Reshaping a minibinder for a Deinococcus E2/UBC family protein

The starting design is an 81-residue helical minibinder that rests its first two helices against the target, an E2/UBC family protein from Deinococcus.

Target sequence: MTAVTSPVDLECVALDAAFPGASTRSLGDGSVLITLPQVALPDGWNQSVTAVYFTAPVNYPLANPDCFWADPALRLSGGALPANTNLTPLPDPGGLSTEPHLWFSWHVHSWTPGRDTLLSYARVIERRFQERR

Starting binder: SEEQEEADVLLFARLYEQYFLEKLKSSDKSDREQAKQHLEYQISFLRKLLAEVINSDNKAYYRKLRRYYKRFKEIYRRFQA

This is the structural model for those sequences.
Amino acid sequence: MTAVTSPVDLECVALDAAFPGASTRSLGDGSVLITLPQVALPDGWNQSVTAVYFTAPVNYPLANPDCFWADPALRLSGGALPANTNLTPLPDPGGLSTEPHLWFSWHVHSWTPGRDTLLSYARVIERRFQERR
Amino acid sequence: SEEQEEADVLLFARLYEQYFLEKLKSSDKSDREQAKQHLEYQISFLRKLLAEVINSDNKAYYRKLRRYYKRFKEIYRRFQA
Repeated sequence: MTAVTSPVDLECVALDAAFPGASTRSLGDGSVLITLPQVALPDGWNQSVTAVYFTAPVNYPLANPDCFWADPALRLSGGALPANTNLTPLPDPGGLSTEPHLWFSWHVHSWTPGRDTLLSYARVIERRFQERR
Repeated sequence: SEEQEEADVLLFARLYEQYFLEKLKSSDKSDREQAKQHLEYQISFLRKLLAEVINSDNKAYYRKLRRYYKRFKEIYRRFQA
């Protein structure tokens, strides 16, 4: 077993178990793009699932993730954009679509390395989706 | 669930023990210092968690956490050597 991995890679093990298909990709600035390909949505949205994207900063977990993106077409069931959102491109076009994605201005209240993880951050995102606004 | 959260904590403790042991051997001073700072947070988290669960019914969980706490403290002393 190759033992030297980053904190992001270590935590992606648990993230993949909870969100099947979770993946990471190193970006040119040293941060890491995390992709959760099928996050379930509650009633009140125009889709039943969405992909979710966020970045882990260079010094993760001493610095925390912030904000996230969902599918370009994700809306509330009535067609409105959710609160505190905008359509912006993903940070690295790589092999991913250059189409603007639904960016959420969503910030964790507090961040403590060890207590807080990529998995807990993904659960914060799930809680944002429960707020159908 | 509470059971899943406990399993996640123990999984992360196991993975991070291996990570810190590997970083202890790193010749990169910046890399070692970042790992040492991260370990300080992990020790603090485990100390607080142990205080929260000392009287819980899940004694196996408490014992496993205490073992990791002691191991992390030993690794930390080795970072300072």

The binder's first helix lies along a helix near the target's N terminus. Binder F12 meets target E11, A14 and T117, while binder L15, Y16 and Y19 gather around target L10, and E22 reaches target V4. The second helix faces loops, with binder Q37, H38, Y41 and F45 covering target P61, L62 and P113 to R115. Every structure and outcome here is computed, not measured.

Suppose the binder acquires L to D at position 15, Y to V at 16, Y to V at 19 and F to G at 45: which way does predicted binding move? Sharply downward, and no reliable pose emerges. The first three residues covered target L10, with Y16 also hydrogen bonding to target E11, and F45 lay against target G114 and R115. Stripping away so much nonpolar surface probably undermines both helices' contacts.

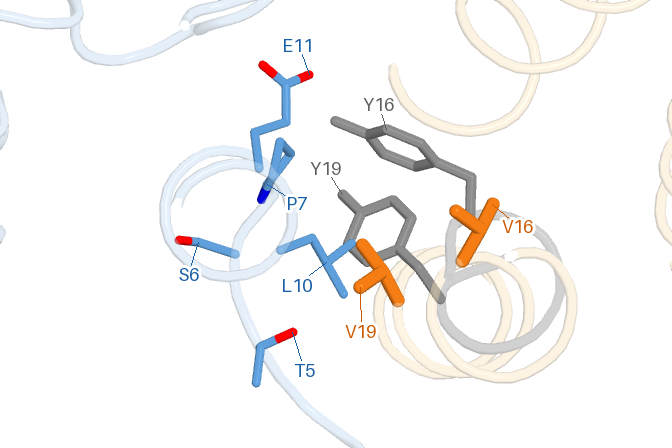
Y to V at binder positions 16 and 19, overlaid on the earlier pose near target P7, L10 and E11, with old side chains gray, new ones orange and target residues blue. The close-ups each come from a single predicted structure, whose polar contacts are dashed; only those that persist from model to model count as bonds in the text.

Is it harmful to combine F to Y at position 12, L to P at 15, E to P at 22 and Y to L at 41? Yes, severely so in the prediction, which finds no dependable placement. Prolines break helical hydrogen bonding, and these replace residues that met target L10 and V4. They are the obvious suspects, though the round cannot judge any substitution separately.

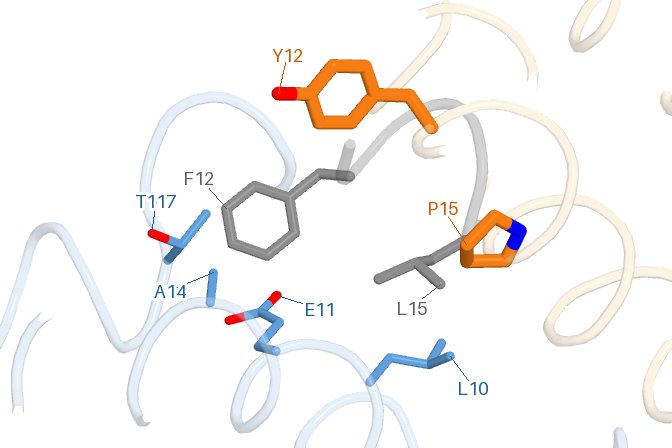
F to Y at binder position 12 and L to P at 15, overlaid on the earlier pose beside target L10, E11, A14 and T117.

Does a variant with H to G at position 38 bind more or less tightly? Far less tightly, the model predicts, and its position becomes uncertain. The histidine ring rested on target P61. Glycine offers nothing in its place and favors helices poorly, so both lost contact and a looser second helix may contribute.

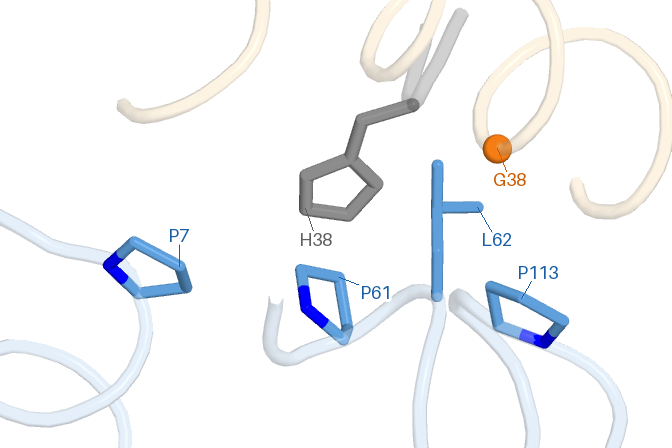
H to G at binder position 38, with target P7, P61, L62 and P113.

Where does binding go with Q to R at position 4, F to V at 12, Q to K at 42 and E to R at 74? Upward, by prediction, and all four are carried forward in the new best design so far. Position 4 had no stable contact, but the arginine forms a salt bridge with target E126 and lies against target R123 despite their like charges. Binder Q42 only grazed target G114, whereas lysine settles against it and hydrogen bonds to its backbone.

Binder V12 merely brushes target A14, T117 and L119, and R74 stays clear of the target. Meanwhile, binder D8 gains contact with target L119, and binder L15 with target V13 and A14. Perhaps removing the bulky phenylalanine lets the helix sit closer, but the credit belongs to the group.

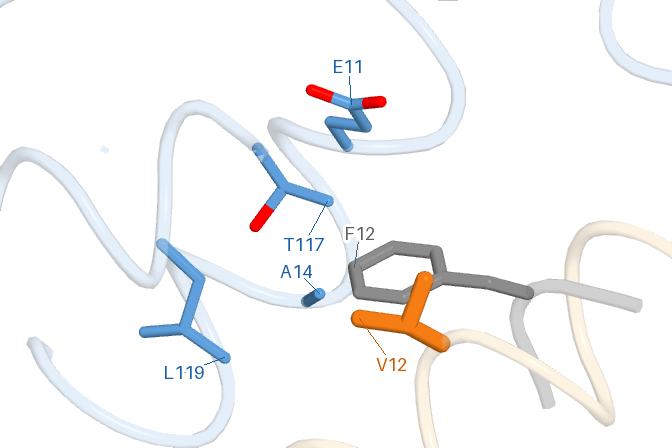
F to V at binder position 12, with target E11, A14, T117 and L119.

Does E to D at position 22 hurt? No, it is predicted to be about neutral, and is not kept. In the best design so far, the glutamate only skims target A3. The shorter aspartate loses that touch, which appears to be worth little.

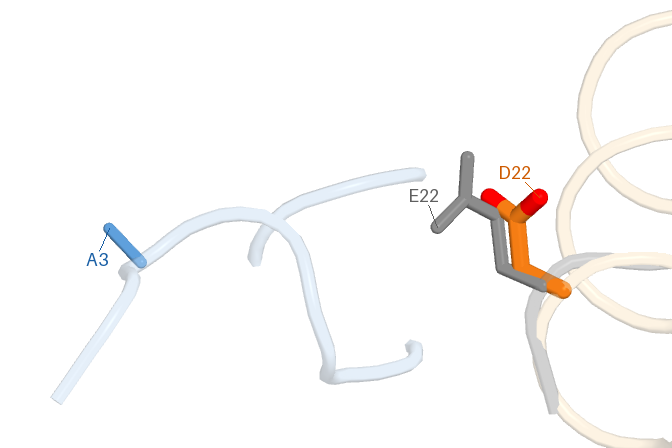
E to D at binder position 22, near target A3.

Is binding tighter or looser with L to E at position 15, Y to F at 16, Y to H at 19 and H to L at 38? Much looser in the model, with no trustworthy pose. A charge replaces the leucine that covered target L10, V13 and A14, and phenylalanine lacks the hydroxyl that could bond to target E11. The rings at binder positions 19 and 38, both touching target P7, change too. Any of these could contribute.

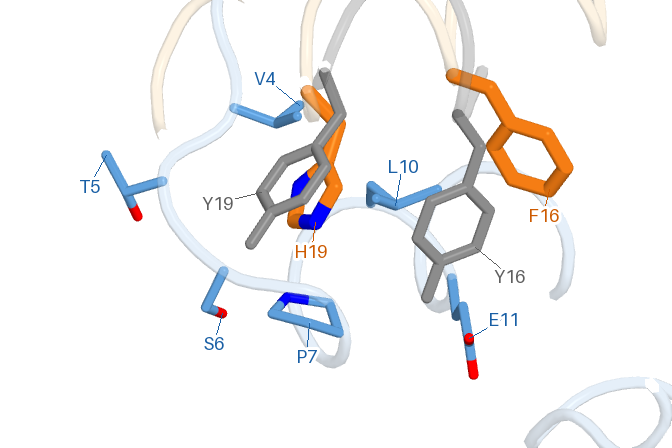
Y to F at binder position 16 and Y to H at 19, overlaid on the earlier pose near target S6, P7, L10 and E11.

What happens if the best design so far takes on D to N at position 8, L to I at 11, Y to W at 19 and K to Y at 23? Predicted binding falls steeply, and no convincing complex forms. Binder D8 had a salt bridge with target R123, which neutral asparagine cannot make, and binder K23 hydrogen bonded to the backbone of target T5. Binder L11 rested on target A14, and Y19 on target S6, P7 and L10. Lost polar links and altered shapes are both plausible causes.

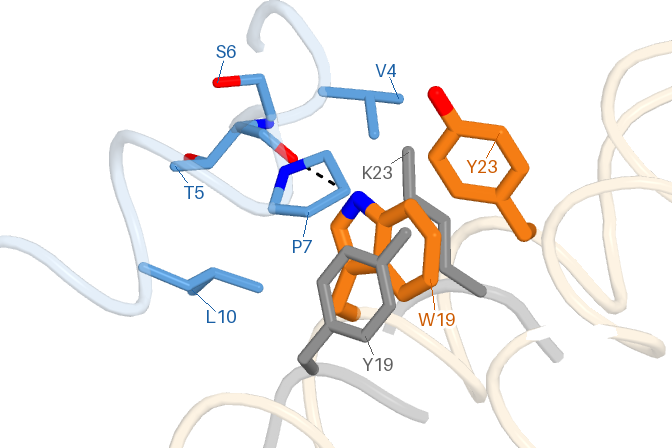
Y to W at binder position 19 and K to Y at 23, with target T5, S6, P7 and L10.

Is K to T at position 42 damaging? Yes, the predicted damage is large. Threonine only grazes target P113 and G114, and the hydrogen bond to the G114 backbone disappears. Binder H38 also loses target P7, although binder Q37 gains target L62. This single substitution suggests that lysine's long reach and charged tip help secure the loop.

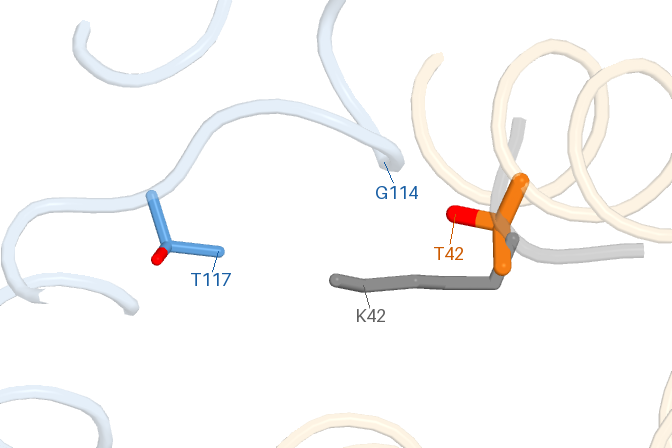
K to T at binder position 42, with target G114 and T117.

Does Y to L at position 41, on its own, make for stronger or weaker binding? Stronger, as predicted, so leucine joins the best design so far. Tyrosine touched target L62 and P113, while leucine keeps only P113. The contacts do not explain the gain, though a compact, helix-friendly nonpolar residue may simply fit better. Its earlier appearance alongside two prolines gave no sign of this benefit.

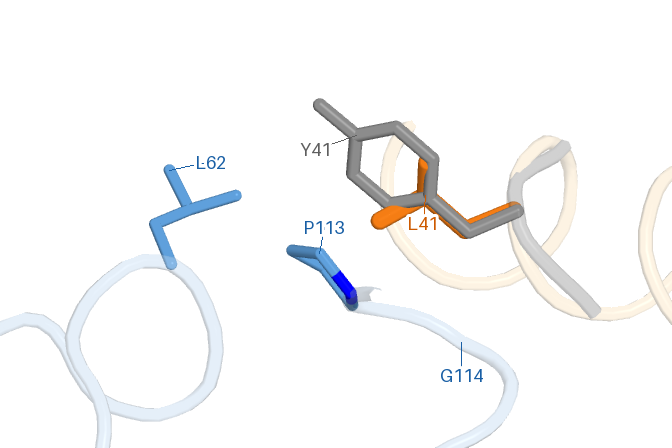
Y to L at binder position 41, with target L62, P113 and G114.

Which way does K to E at position 48 push binding? Hardly anywhere, the model says, and the lysine stays. It has no lasting target contact, and glutamate makes only a glancing one with target R115. Opposite charges attract, but no salt bridge appears here.

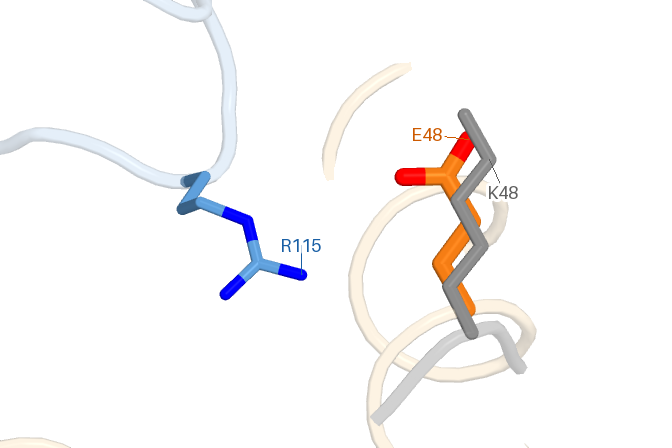
K to E at binder position 48, near target R115.

Is there a cost to E to L at position 5, L to I at 11, Y to G at 16 and K to R at 42? Yes, a heavy predicted cost, with the pose left unresolved. Binder E5 had no regular contact, but L11 met target A14, Y16 held target L10 and E11, and K42 bonded to target G114. Losing the whole tyrosine side chain is a likely cause, so arginine's own merit at 42 remains unknown.

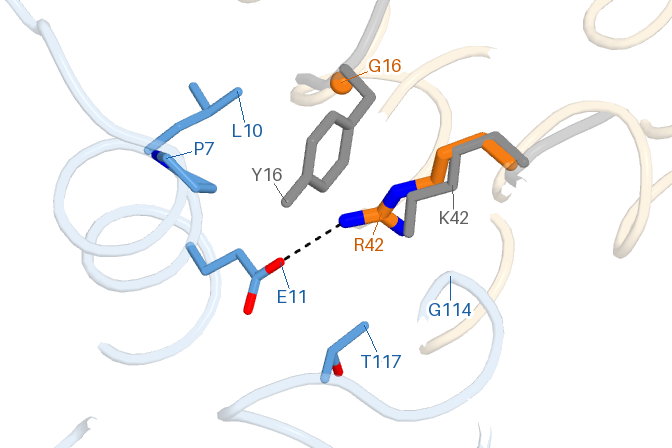
K to R at binder position 42 and Y to G at 16, with target L10, E11, G114 and T117.

Does the binder hold on more or less firmly with E to N at position 5, D to N at 8, L to F at 15 and F to L at 45? Far less firmly, by computation, and it finds no clear placement. The charge pairing with target R123 is again removed. Phenylalanine may crowd target V13 and A14, while leucine may cover target G114 and R115 less well than the flat ring did.

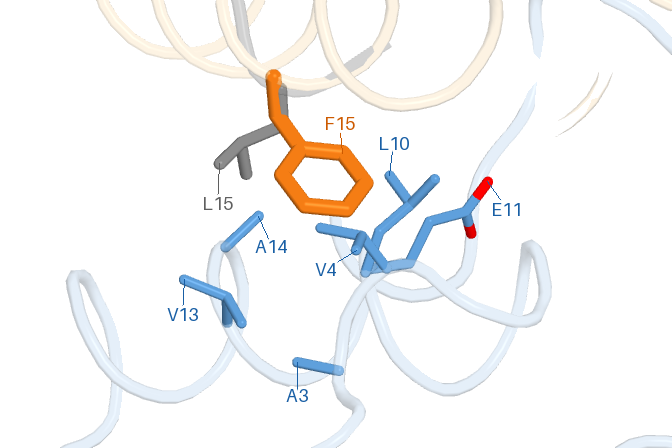
L to F at binder position 15, overlaid on the earlier pose near target L10, V13 and A14.

Now that the binder carries L41, where does E to D at position 22 take binding? Predicted binding stays roughly flat, and glutamate is retained. Neither residue keeps contact with the target, which fits a position beyond the working interface.

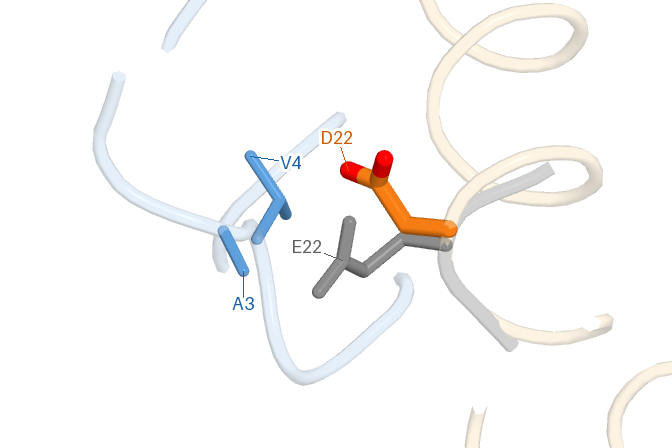
E to D at binder position 22, near target A3 and V4.

Does L to G at position 41 do harm? Yes, predicted binding is plainly weaker. Glycine gives up the contact with target P113, and the binder shifts, forming a backbone-to-backbone hydrogen bond with target R115. Binder D8 and V12 pick up target V13, and Y16 picks up target P7, but binder R4 loses target R123 and E126. Since leucine outperforms both tyrosine and glycine, a medium-sized side chain seems to set the spacing best.

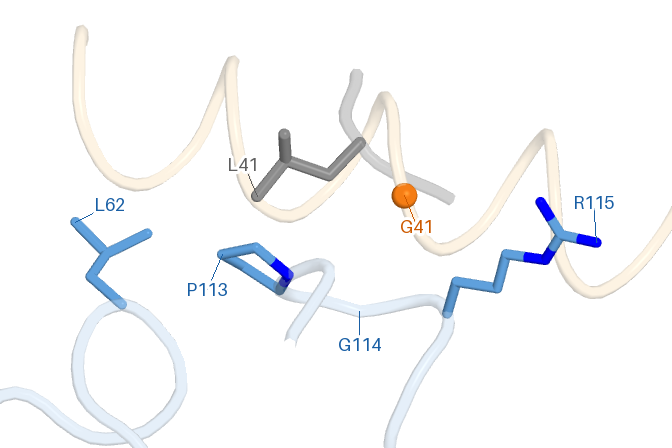
L to G at binder position 41, with target L62, P113, G114 and R115.

Is the grip stronger or weaker with R to N at position 4, D to P at 8, L to D at 11 and L to F at 15? Far weaker, the prediction says, without a credible pose. The residues that formed salt bridges with target E126 and R123 are both gone, and proline interrupts the helix. A charge also replaces the leucine facing nonpolar target A14. Any of these could outweigh whatever phenylalanine does.

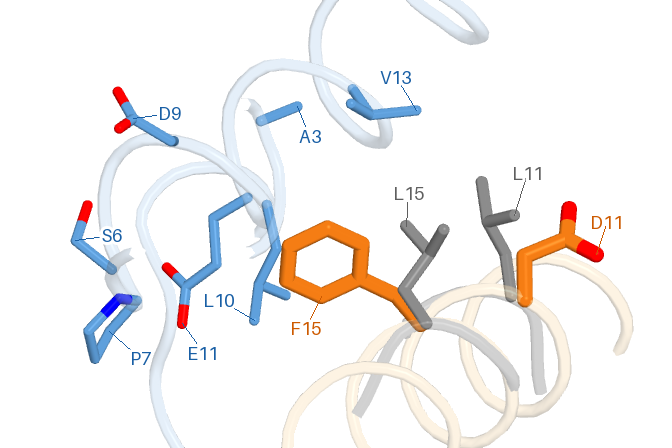
L to F at binder position 15 and L to D at 11, overlaid on the earlier pose near target L10, E11 and V13.

In which direction does binding move with V to S at position 12, Y to R at 16, Y to L at 19 and L to E at 41? Strongly downward in the model, and the binder adopts a different pose. Binder R16 forms a salt bridge with target D9 in place of tyrosine's contacts with target L10 and E11. The other three new residues make no lasting contact. One new charge pair apparently cannot replace the nonpolar fit around target P7, L10 and P113.

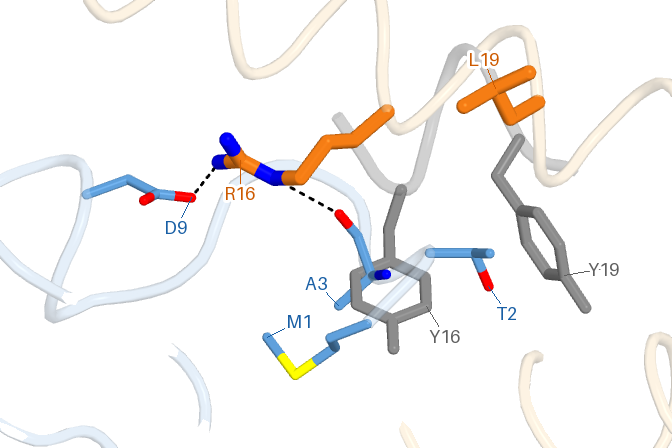
Y to R at binder position 16 and Y to L at 19, with the old binder overlaid on the new pose near target M1, T2, A3 and D9.

The best design overall carries Q to R at position 4, F to V at 12, Y to L at 41, Q to K at 42 and E to R at 74. It is predicted to bind far better than the start, with a confidently modelled interface.

Final binder: SEEREEADVLLVARLYEQYFLEKLKSSDKSDREQAKQHLELKISFLRKLLAEVINSDNKAYYRKLRRYYKRFKRIYRRFQA

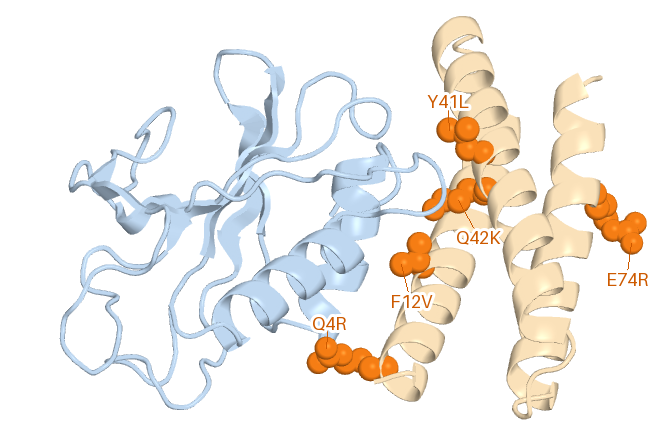
The final complex, with the target pale blue, the binder pale orange and side chains that differ from the start as orange spheres.

So what does this target want? Along the binder's first helix, the predictions favor leucines at 11 and 15 against target V13 and A14, and tyrosines at 16 and 19 around target L10, with Y16 bonding to target E11. Charged residues flank that core: binder R4 and D8 pair with target E126 and R123, and binder K23 reaches the backbone of target T5. A small residue at binder position 12 is part of the improved design. All these preferences rest on contacts and grouped substitutions.

On the second helix, single substitutions give firmer evidence. The predictions favor keeping histidine at 38 against target P7 and P61, a medium nonpolar residue at 41 against target P113, and lysine's reach at 42 to the backbone of target G114. Binder F45 covers the same loop, though it is never tested alone. Binder positions 22 and 48 tolerate the changes tried. The predictions disfavor glycine at 38 or 41 and threonine at 42, and more tentatively, prolines in the first helix or charges on its nonpolar face.